User: The target is the ribonuclease P protein component from Rhodobacterales.

Target sequence: MENLSSEGRNSKHALETLSKRVDFIAASKAEKFIGKSIIVQARPNSLETIRVGYTASKKVGNAVMRNRAKRRMRAAAAETVAQYGTSSTDYVLIGRAESTCNTKFKDLKFELIHAFKKLSVRQK

Starting minibinder: GEEEEIEKERKKLEKLLDKDPGALFRVFYYLSLADDEEKVKKLAKEKGLSEDEVQEELFKEIYKEMPPEDQKVYDQMEKFFELLDEYDKKNQ

Predicted starting complex, target first:
């Protein structure tokens, strides 16, 4: 387990990317937010960091759109998670191609902020 | 109406996730295997296929690898997203 590594991106307090299969199978307590542009699930981790994973649904029409959706969600999280995310928490974000790719970036950020706030309250 | 159907399918997804809190993390993992940009590009060159064709092949294989309970969550999530996409197209 101590061999798991993380890649923080643009976060002073270690925004890390979830990438290992072992990180995804042991979720005994998880909360979810089911939004119109993104679905977010959160679970506690045993670290002092926040880890975020990004993907898009299969129904995205092509690879370009899937990669764009992922990049937009990554950028939105990079701007919001330090302030609105919960410490010691893993998040997975699943986008849908058309809305995640095409909605205004500020609206995507607002939806993600809303998700972080809702997930924080439910864990309390 | 369409909005009622969307809400109905959202609630079905919520119920599935309430019964199995790890399910969306597992579905995420499976989806992320098809999203590996370097792997997709490498396979496309090796096979002489477009990246879209490679991704479609990967999605098919990954779905087969999902246990039935994960397939159920995945299918419900995709149904919910499809309804949202149809709604957005009609109401642009």
């Amino acid at each position: 387990m101590e061999n798991l590594s993380s890649e923080g991106r643009n976060s002073k307090h270690a925004l890390e990317t979830l990438s290992k299969r072992v990180d995804f199978i042991a979720a005994s307590k998880a909360e979810k937010f089911i939004g119109k542009s993104i679905i977010v699930q959160a679970r506690p981790n045993s670290l002092e960091t926040i880890r975020v994973g990004y993907t898009a649904s299969k129904k995205v029409g092509n690879a370009v759109m899937r990669n764009r959706a992922k990049r937009r969600m990554r950028a939105a999280a990079a701007e919001t998670v330090a302030q609105y995310g919960t410490s010691s928490t893993d998040y997975v974000l699943i986008g849908r191609a058309e809305s995640t790719c095409n909605t205004k970036f500020k609206d995507l950020k607002f939806e993600l902020i809303h998700a972080f706030k809702k997930l924080s309250v439910r864990q309390k | 109406g369409e909005e009622e159907e969307i809400e109905k399918e959202r609630k079905k997804l919520e119920k599935l996730l309430d019964k199995d809190p790890g399910a969306l993390f597992r579905v995420f993992y499976y989806l992320s295997l098809a999203d590996d940009e370097e792997k997709v590009k490498k396979l496309a060159k090796e096979k002489g296929l477009s990246e879209d064709e490679v991704q479609e092949e990967l999605f098919k294989e990954i779905y087969k690898e999902m246990p039935p309970e994960d397939q159920k969550v995945y299918d419900q999530m995709e149904k919910f997203f499809e309804l949202l996409d149809e709604y957005d197209k009609k109401n642009q």

All structures and binding outcomes here are computed, not measured.

The first mutant is p.Ser32Ala + p.Glu37Lys + p.Asp52Ser + p.Lys89Arg. Binder Glu37 contacts target Asn67 and Arg71, Asp52 meets target Asn62 and Ala63, and Ser32 and Lys89 graze target Thr55 and Glu98, respectively. Which way does binding move?

Expert: Predicted binding hardly moves, so the starting design stays. Binder Ser52 keeps a hydrogen bond to the target's Ala63 backbone. A new salt bridge to target Glu98 may offset the one lost with Arg71.

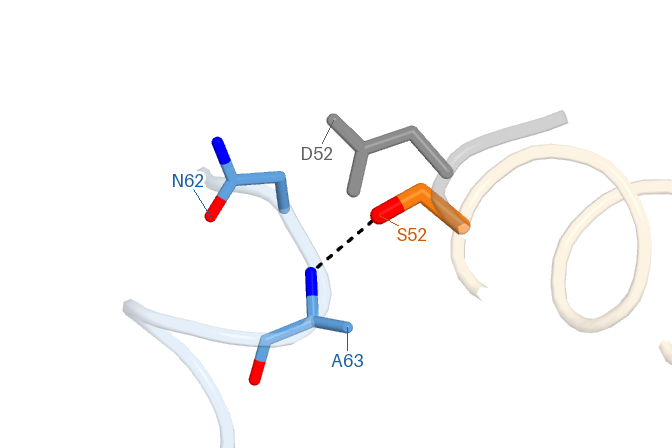
Binder p.Asp52Ser beside target Asn62 and Ala63, with the old side chain gray, the new one orange and target residues blue. Here and below, any dashes link polar atoms that lie close in one sampled model; a bond that most other predictions lack is treated as absent in the text.

User: Binder Glu14 lies against target Lys32 and Ile34, and Phe28 against a patch including target Phe24, Val92 and Ile94. Is p.Glu14Gln + p.Phe28Tyr a downgrade?

Expert: Yes, a large predicted downgrade. The glutamine leaves target Lys32, and the tyrosine leaves Phe24 and Ile94. Its hydroxyl may suit this greasy patch poorly, though neither mutation is tested alone.

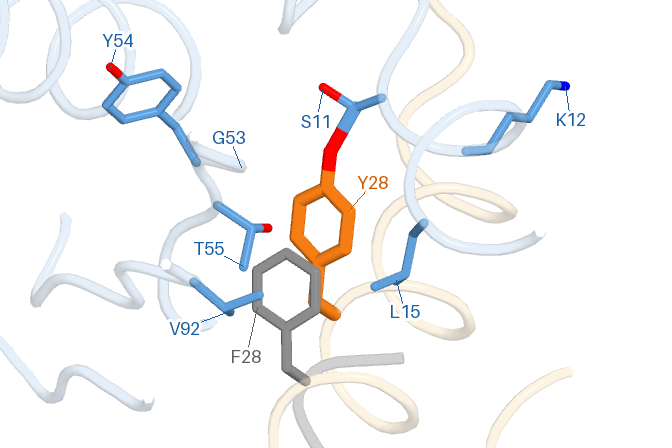
Binder p.Phe28Tyr near target Leu15, Tyr54, Thr55 and Val92.

User: Binder Phe80 rests on target Ile34, and Asp85 pairs with target Arg96 near Glu98. Is binding lost with p.Phe80His + p.Asp85Tyr?

Expert: No, it is predicted to hold, though the mutant is not kept. Binder Tyr85 settles against target Val60 and Glu98. Relieving acid-to-acid repulsion may balance the lost salt bridge and the histidine's weaker packing.

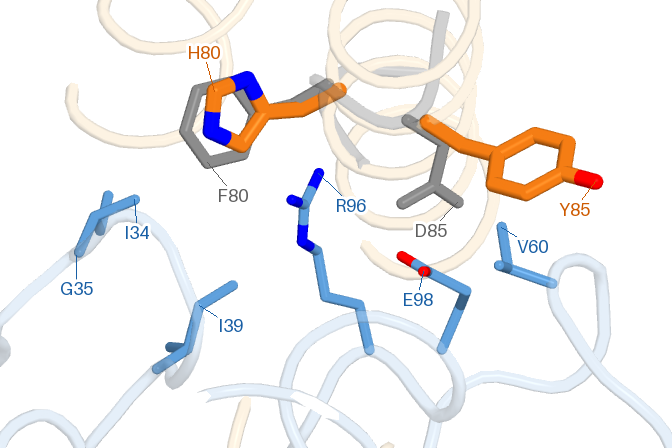
Binder p.Phe80His + p.Asp85Tyr near target Ile34, Val60, Arg96 and Glu98.

User: Binder Phe81 sits among target Ile39, Ser57, Gly95 and Arg96, and binder Asp88 pairs with that arginine. How does p.Phe81Trp + p.Asp88Gln affect the bound state?

Expert: The modelled complex is destabilised. The tryptophan adds hydrogen bonds to the target's Gly35 and Lys36 backbone, but the glutamine reduces a salt bridge to a hydrogen bond. A looser hold on target Arg96 may outweigh the gains.

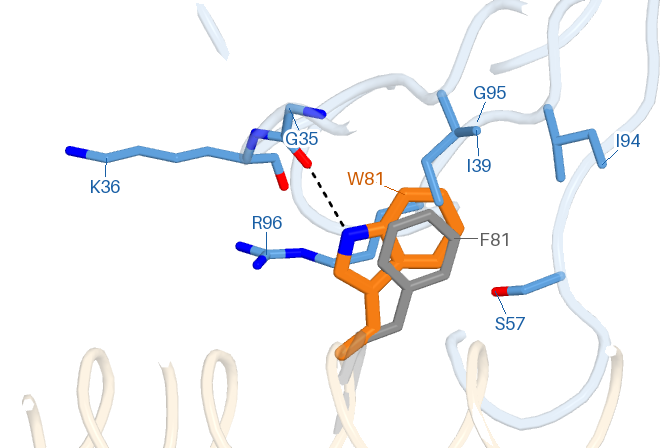
Binder p.Phe81Trp among target Gly35, Lys36, Ile39 and Arg96.

User: Next is p.Phe28Tyr + p.Phe59Glu + p.Leu84Gln + p.Asp85Tyr. Binder Phe28 covers the target's Val92 patch, Phe59 touches target Lys58 and Arg66, and Leu84 and Asp85 hold target Arg96. Does binding rise or fall?

Expert: Predicted binding falls. Binder Glu59 pairs with target Arg66, but positions 84 and 85 release target Arg96, and position 28 again loses target Phe24 and Ile94. Those losses probably dominate.

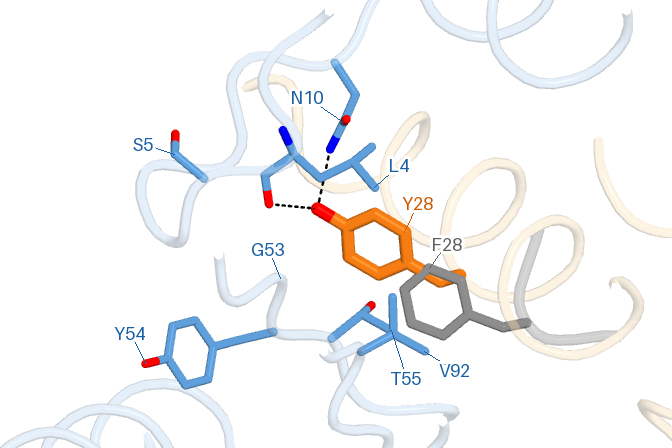
Binder p.Phe28Tyr near target Gly53, Tyr54, Thr55 and Val92.

User: Is p.Phe28Ala + p.Asp35Gln + p.Glu57Lys + p.Phe59Tyr a step down? Besides those same phenylalanines, it replaces binder Asp35, bonded to target Thr55 and Lys70, and binder Glu57, which has no lasting partner.

Expert: No, the prediction is a lateral move, and the starting design stays. Binder Gln35 adds a hydrogen bond to target Ala56, and Tyr59 one to target Arg66, perhaps compensating for the alanine's smaller footprint.

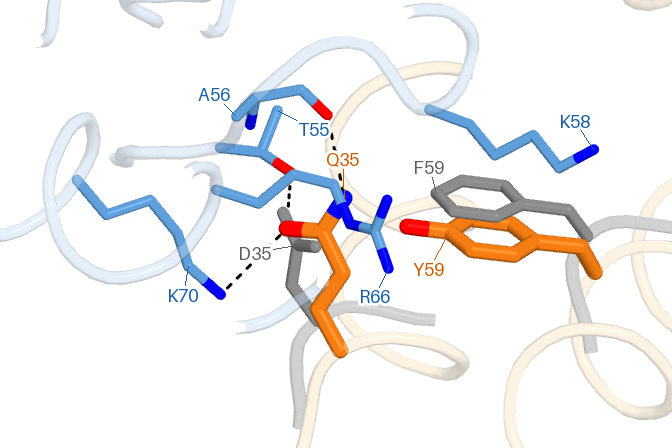
Binder p.Asp35Gln + p.Phe59Tyr near target Thr55, Ala56, Arg66 and Lys70.

User: Binder Leu13 and Phe80 touch target Ile34, Asp52 bonds to target Ala63, and Asp85 to target Arg96. Does p.Leu13Ile + p.Asp52Thr + p.Phe80Met + p.Asp85Trp cost binding?

Expert: Yes, predicted binding drops sharply. No reliable bound arrangement emerges, so contacts cannot explain why.

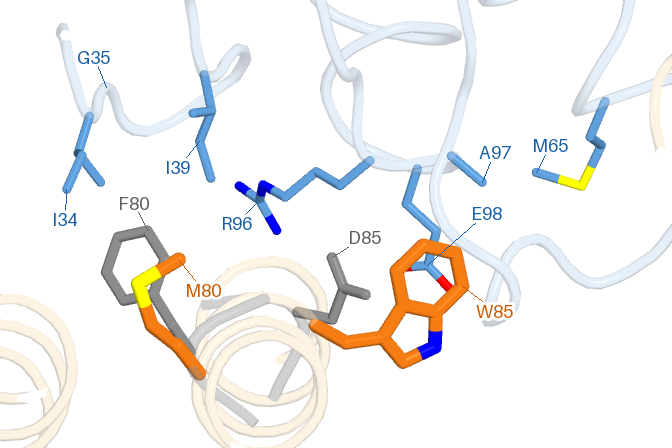
Binder p.Phe80Met + p.Asp85Trp, overlaid on the earlier pose, near target Ile34, Ile39, Arg96 and Glu98.

User: Binder Phe28 covers the target's Val92 patch, and Glu37 pairs with target Arg71. What does p.Phe28Ala + p.Glu37Val do to the complex?

Expert: It is predicted to be stabilised, and this becomes the best design so far. The alanine retains target Phe24, Val92 and Ile94, while the valine gives up the salt bridge. Binder Phe25 gains target Leu18 and Tyr91, suggesting that less bulk lets the helix settle differently. Either mutation could be responsible.

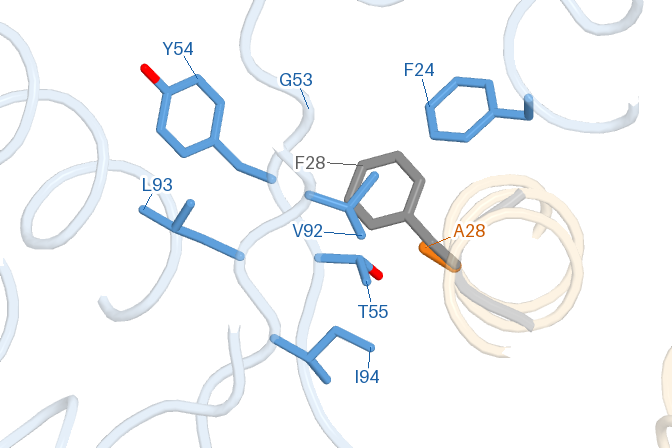
Binder p.Phe28Ala near target Phe24, Val92 and Ile94.

User: In that design, binder Gln55 touches target Asn62, Tyr74 grazes target Lys58, Glu78 bonds to that lysine's backbone, and Glu82 pairs with target Lys59. Where does p.Gln55Arg + p.Tyr74Gln + p.Glu78Lys + p.Glu82Leu take binding?

Expert: Steeply downward, by prediction. Binder positions 74 and 78 disengage, and Leu82 cannot form a salt bridge. Removing acids and adding positive charge probably suits this lysine-rich target loop badly.

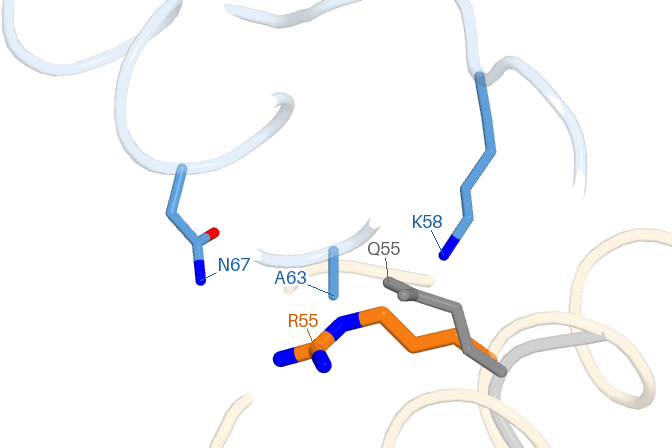
Binder p.Gln55Arg near target Lys58, Ala63 and Asn67, with the old binder overlaid on the new pose.

User: Binder Asp35 now pairs with target Arg66 and Lys70, Phe80 touches target Ile34 and Ile39, Asp85 pairs with target Arg96, and Lys89 grazes target Glu98. Is p.Asp35Gln + p.Phe80Tyr + p.Asp85Ser + p.Lys89Arg a downgrade?

Expert: No, a predicted upgrade, and all four mutations join the best design so far. The glutamine hydrogen-bonds to target Thr55, Lys70 and the Ala56 backbone, and the tyrosine to the Gly35 backbone. The serine bonds to target Arg96, and the arginine pairs with Glu98. Better polar matching plausibly helps, but no single mutation can take the credit.

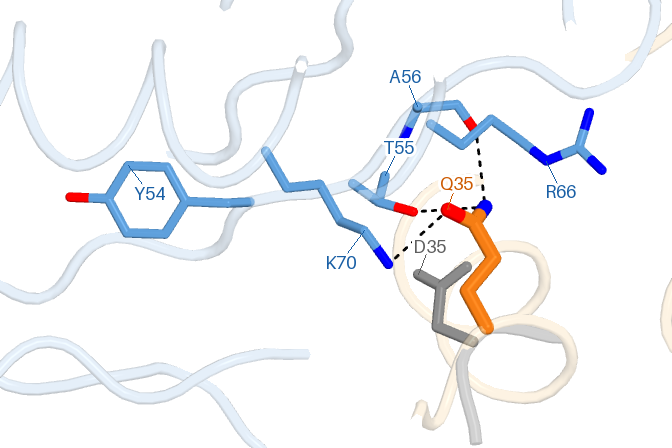
Binder p.Asp35Gln near target Thr55, Ala56, Arg66 and Lys70.

User: Binder Asp52 bonds to target Ala63, Glu56 and Phe59 meet target Lys58, and Leu84 touches target Lys36 and Arg96. Is binding lost with p.Asp52Asn + p.Glu56Gln + p.Phe59Arg + p.Leu84Pro?

Expert: Yes, predicted binding declines greatly, with no trustworthy pose to interpret. Proline may disrupt the helix, and the added positive charge may repel the target.

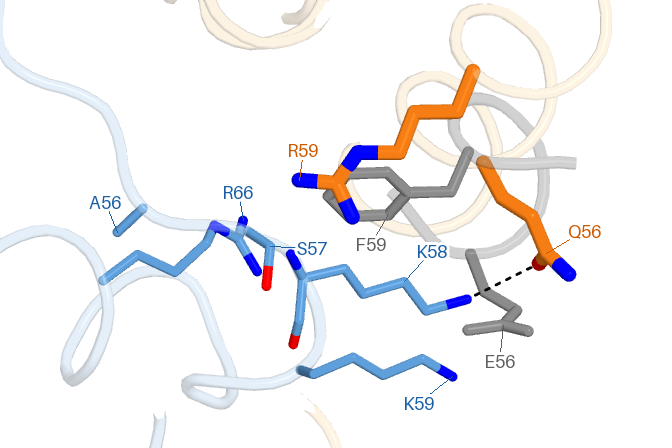
Binder p.Glu56Gln + p.Phe59Arg near target Lys58, Lys59 and Arg66.

User: Binder Gln35, Gln55 and Tyr80 have hydrogen bonds to target Thr55, Arg66 and Gly35, respectively, while binder Val27 has no regular contact. How does the complex fare with p.Val27Ile + p.Gln35Asp + p.Gln55Glu + p.Tyr80Phe?

Expert: It is computed to be less stable, despite salt bridges from the new acids to target Lys58, Arg66 and Lys70. Hydrogen bonds to target Thr55, Ala56 and Gly35 disappear, suggesting that charge alone cannot replace them.

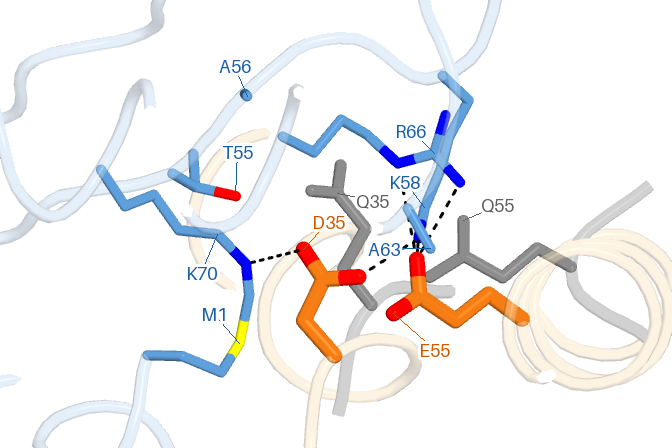
Binder p.Gln35Asp + p.Gln55Glu near target Thr55, Lys58, Arg66 and Lys70.

User: Binder Val37 brushes target Asn67, and Gln55 meets target Ala63 and Arg66. Which way does binding go with p.Val37Glu + p.Gln55Met?

Expert: Downward, in the prediction. Methionine loses the hydrogen bond to target Arg66, and the glutamate sits near the like charge of target Glu2. Both could contribute.

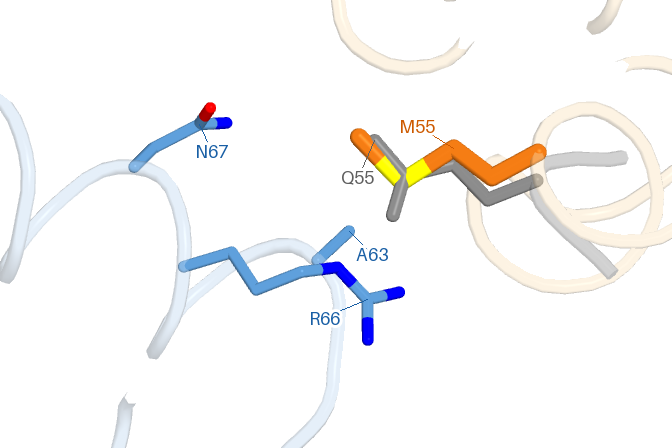
Binder p.Gln55Met near target Ala63, Arg66 and Asn67.

User: Binder Phe81 nestles between target Ile39 and Arg96, and Arg89 pairs with target Glu98. Is p.Phe81Trp + p.Arg89Tyr a step back from the best design so far?

Expert: Yes, a large predicted setback. The tryptophan reaches more target residues, but the salt bridge vanishes and the binder shifts. The larger ring may be hard to accommodate.

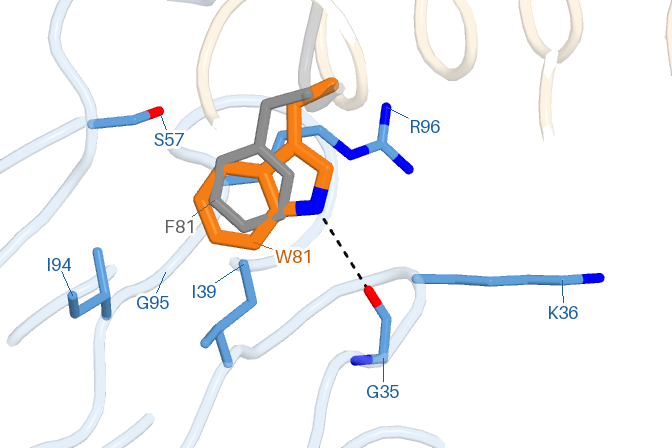
Binder p.Phe81Trp among target Gly35, Ile39, Ile94 and Arg96.

User: Binder Arg10 touches target Ile34, Leu24 meets target Gln41, and Phe81 and Leu84 lie against target Arg96. Does binding suffer with p.Arg10Phe + p.Leu24Met + p.Phe81Lys + p.Leu84Asp?

Expert: Yes, it is predicted to suffer badly, and the binder cannot be placed with confidence. Charging two hydrophobic contact positions is a possible cause.

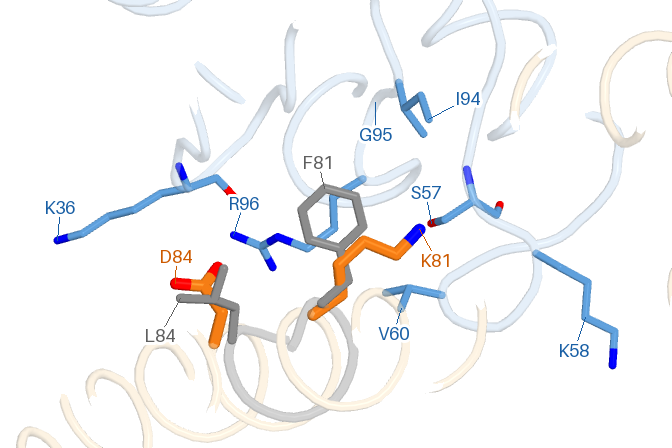
Binder p.Phe81Lys + p.Leu84Asp, overlaid on the earlier pose, near target Lys36, Ser57 and Arg96.

User: Binder Leu17 rests on target Lys32 and Ile34, and Gln55 bonds to target Arg66. What is the impact of p.Leu17Ile + p.Gln55Met?

Expert: The modelled bound state is destabilised. The isoleucine loses target Ile34, and the methionine touches Arg66 without a hydrogen bond. Either loss may matter.

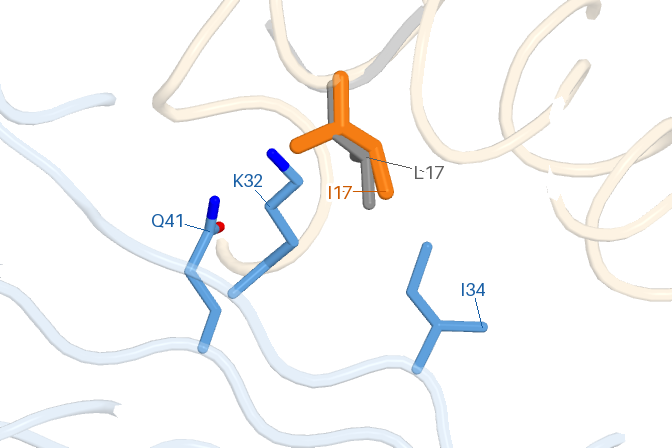
Binder p.Leu17Ile near target Lys32, Ile34 and Gln41.

User: With binder Arg10 on target Ile34 and Gln55 bonded to target Arg66, does p.Arg10Tyr + p.Gln55Met move binding up or down?

Expert: Predicted binding goes down. The tyrosine keeps target Ile34, but the Arg66 hydrogen bond is missing again, making it a likely shared weakness of the Met55 mutants.

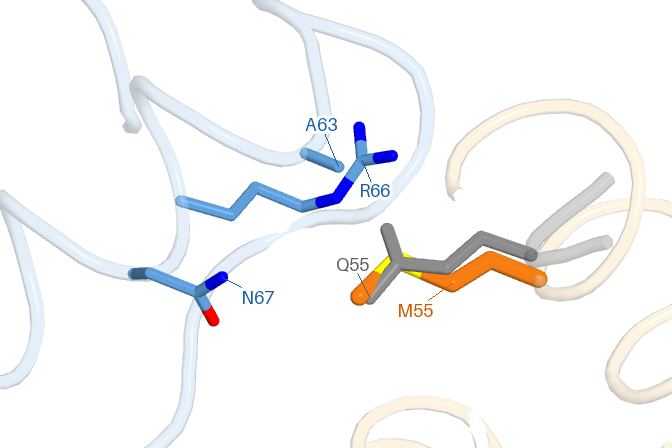
Binder p.Gln55Met beside target Ala63, Arg66 and Asn67.

User: Binder Phe25 lies among target Leu18, Phe24, Gln41 and Val92, and Phe81 against target Ile39, Gly95 and Arg96. How does the bound state respond to p.Phe25Trp + p.Phe81Met?

Expert: It is predicted to weaken. The tryptophan gains target Ala27 but loses Leu18, Phe24 and Ala42, and the methionine loses Gly95. Phenylalanine seems to fit both sites better.

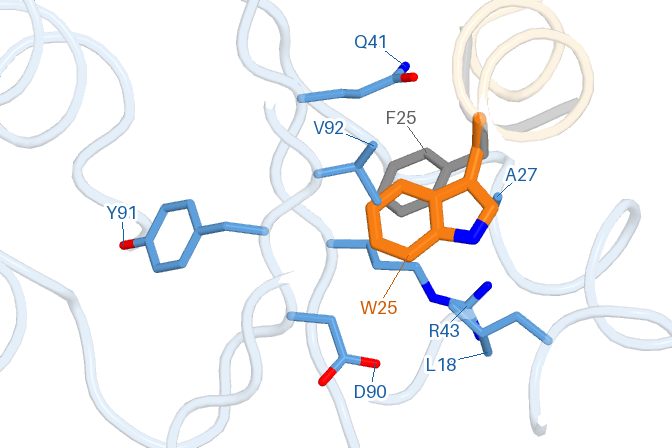
Binder p.Phe25Trp among target Leu18, Ala27, Gln41, Tyr91 and Val92.

User: Which design is best overall, and what does this target want?

Expert: The best carries p.Phe28Ala + p.Asp35Gln + p.Glu37Val + p.Phe80Tyr + p.Asp85Ser + p.Lys89Arg. Its predicted binding is far better than the starting design's, with a confidently modelled interface.

Final sequence: GEEEEIEKERKKLEKLLDKDPGALFRVAYYLSLAQDVEKVKKLAKEKGLSEDEVQEELFKEIYKEMPPEDQKVYDQMEKYFELLSEYDRKNQ

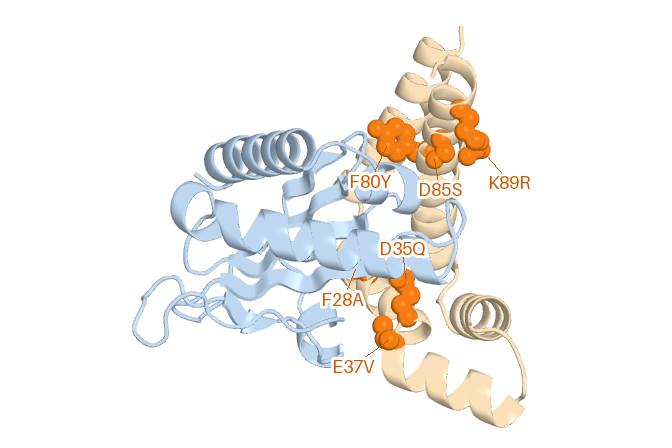
The final complex, with the target pale blue, the binder pale orange and side chains that differ from the start as orange spheres.

The predictions favor phenylalanine at binder positions 25 and 81, packed around target Val92 and Ile39, respectively. They also favor keeping binder Leu17 on target Ile34, and a small Ala28 together with Val37.

Around that core, they favor neutral hydrogen-bonding side chains on the binder: Gln35 for target Thr55, Ala56 and Lys70, Gln55 for target Arg66, Tyr80 for target Gly35, and Ser85 for target Arg96. Binder acids at 56, 78, 82 and 88 suit target Lys58, Lys59 and Arg96, while binder Arg89 complements target Glu98.

They disfavor mutants that put tyrosine at binder position 28, replace binder Gln55, Phe81 or Leu84, or add positive charge opposite the target's Lys58 loop. Every mutant combines several mutations, so these single-position preferences remain inferences.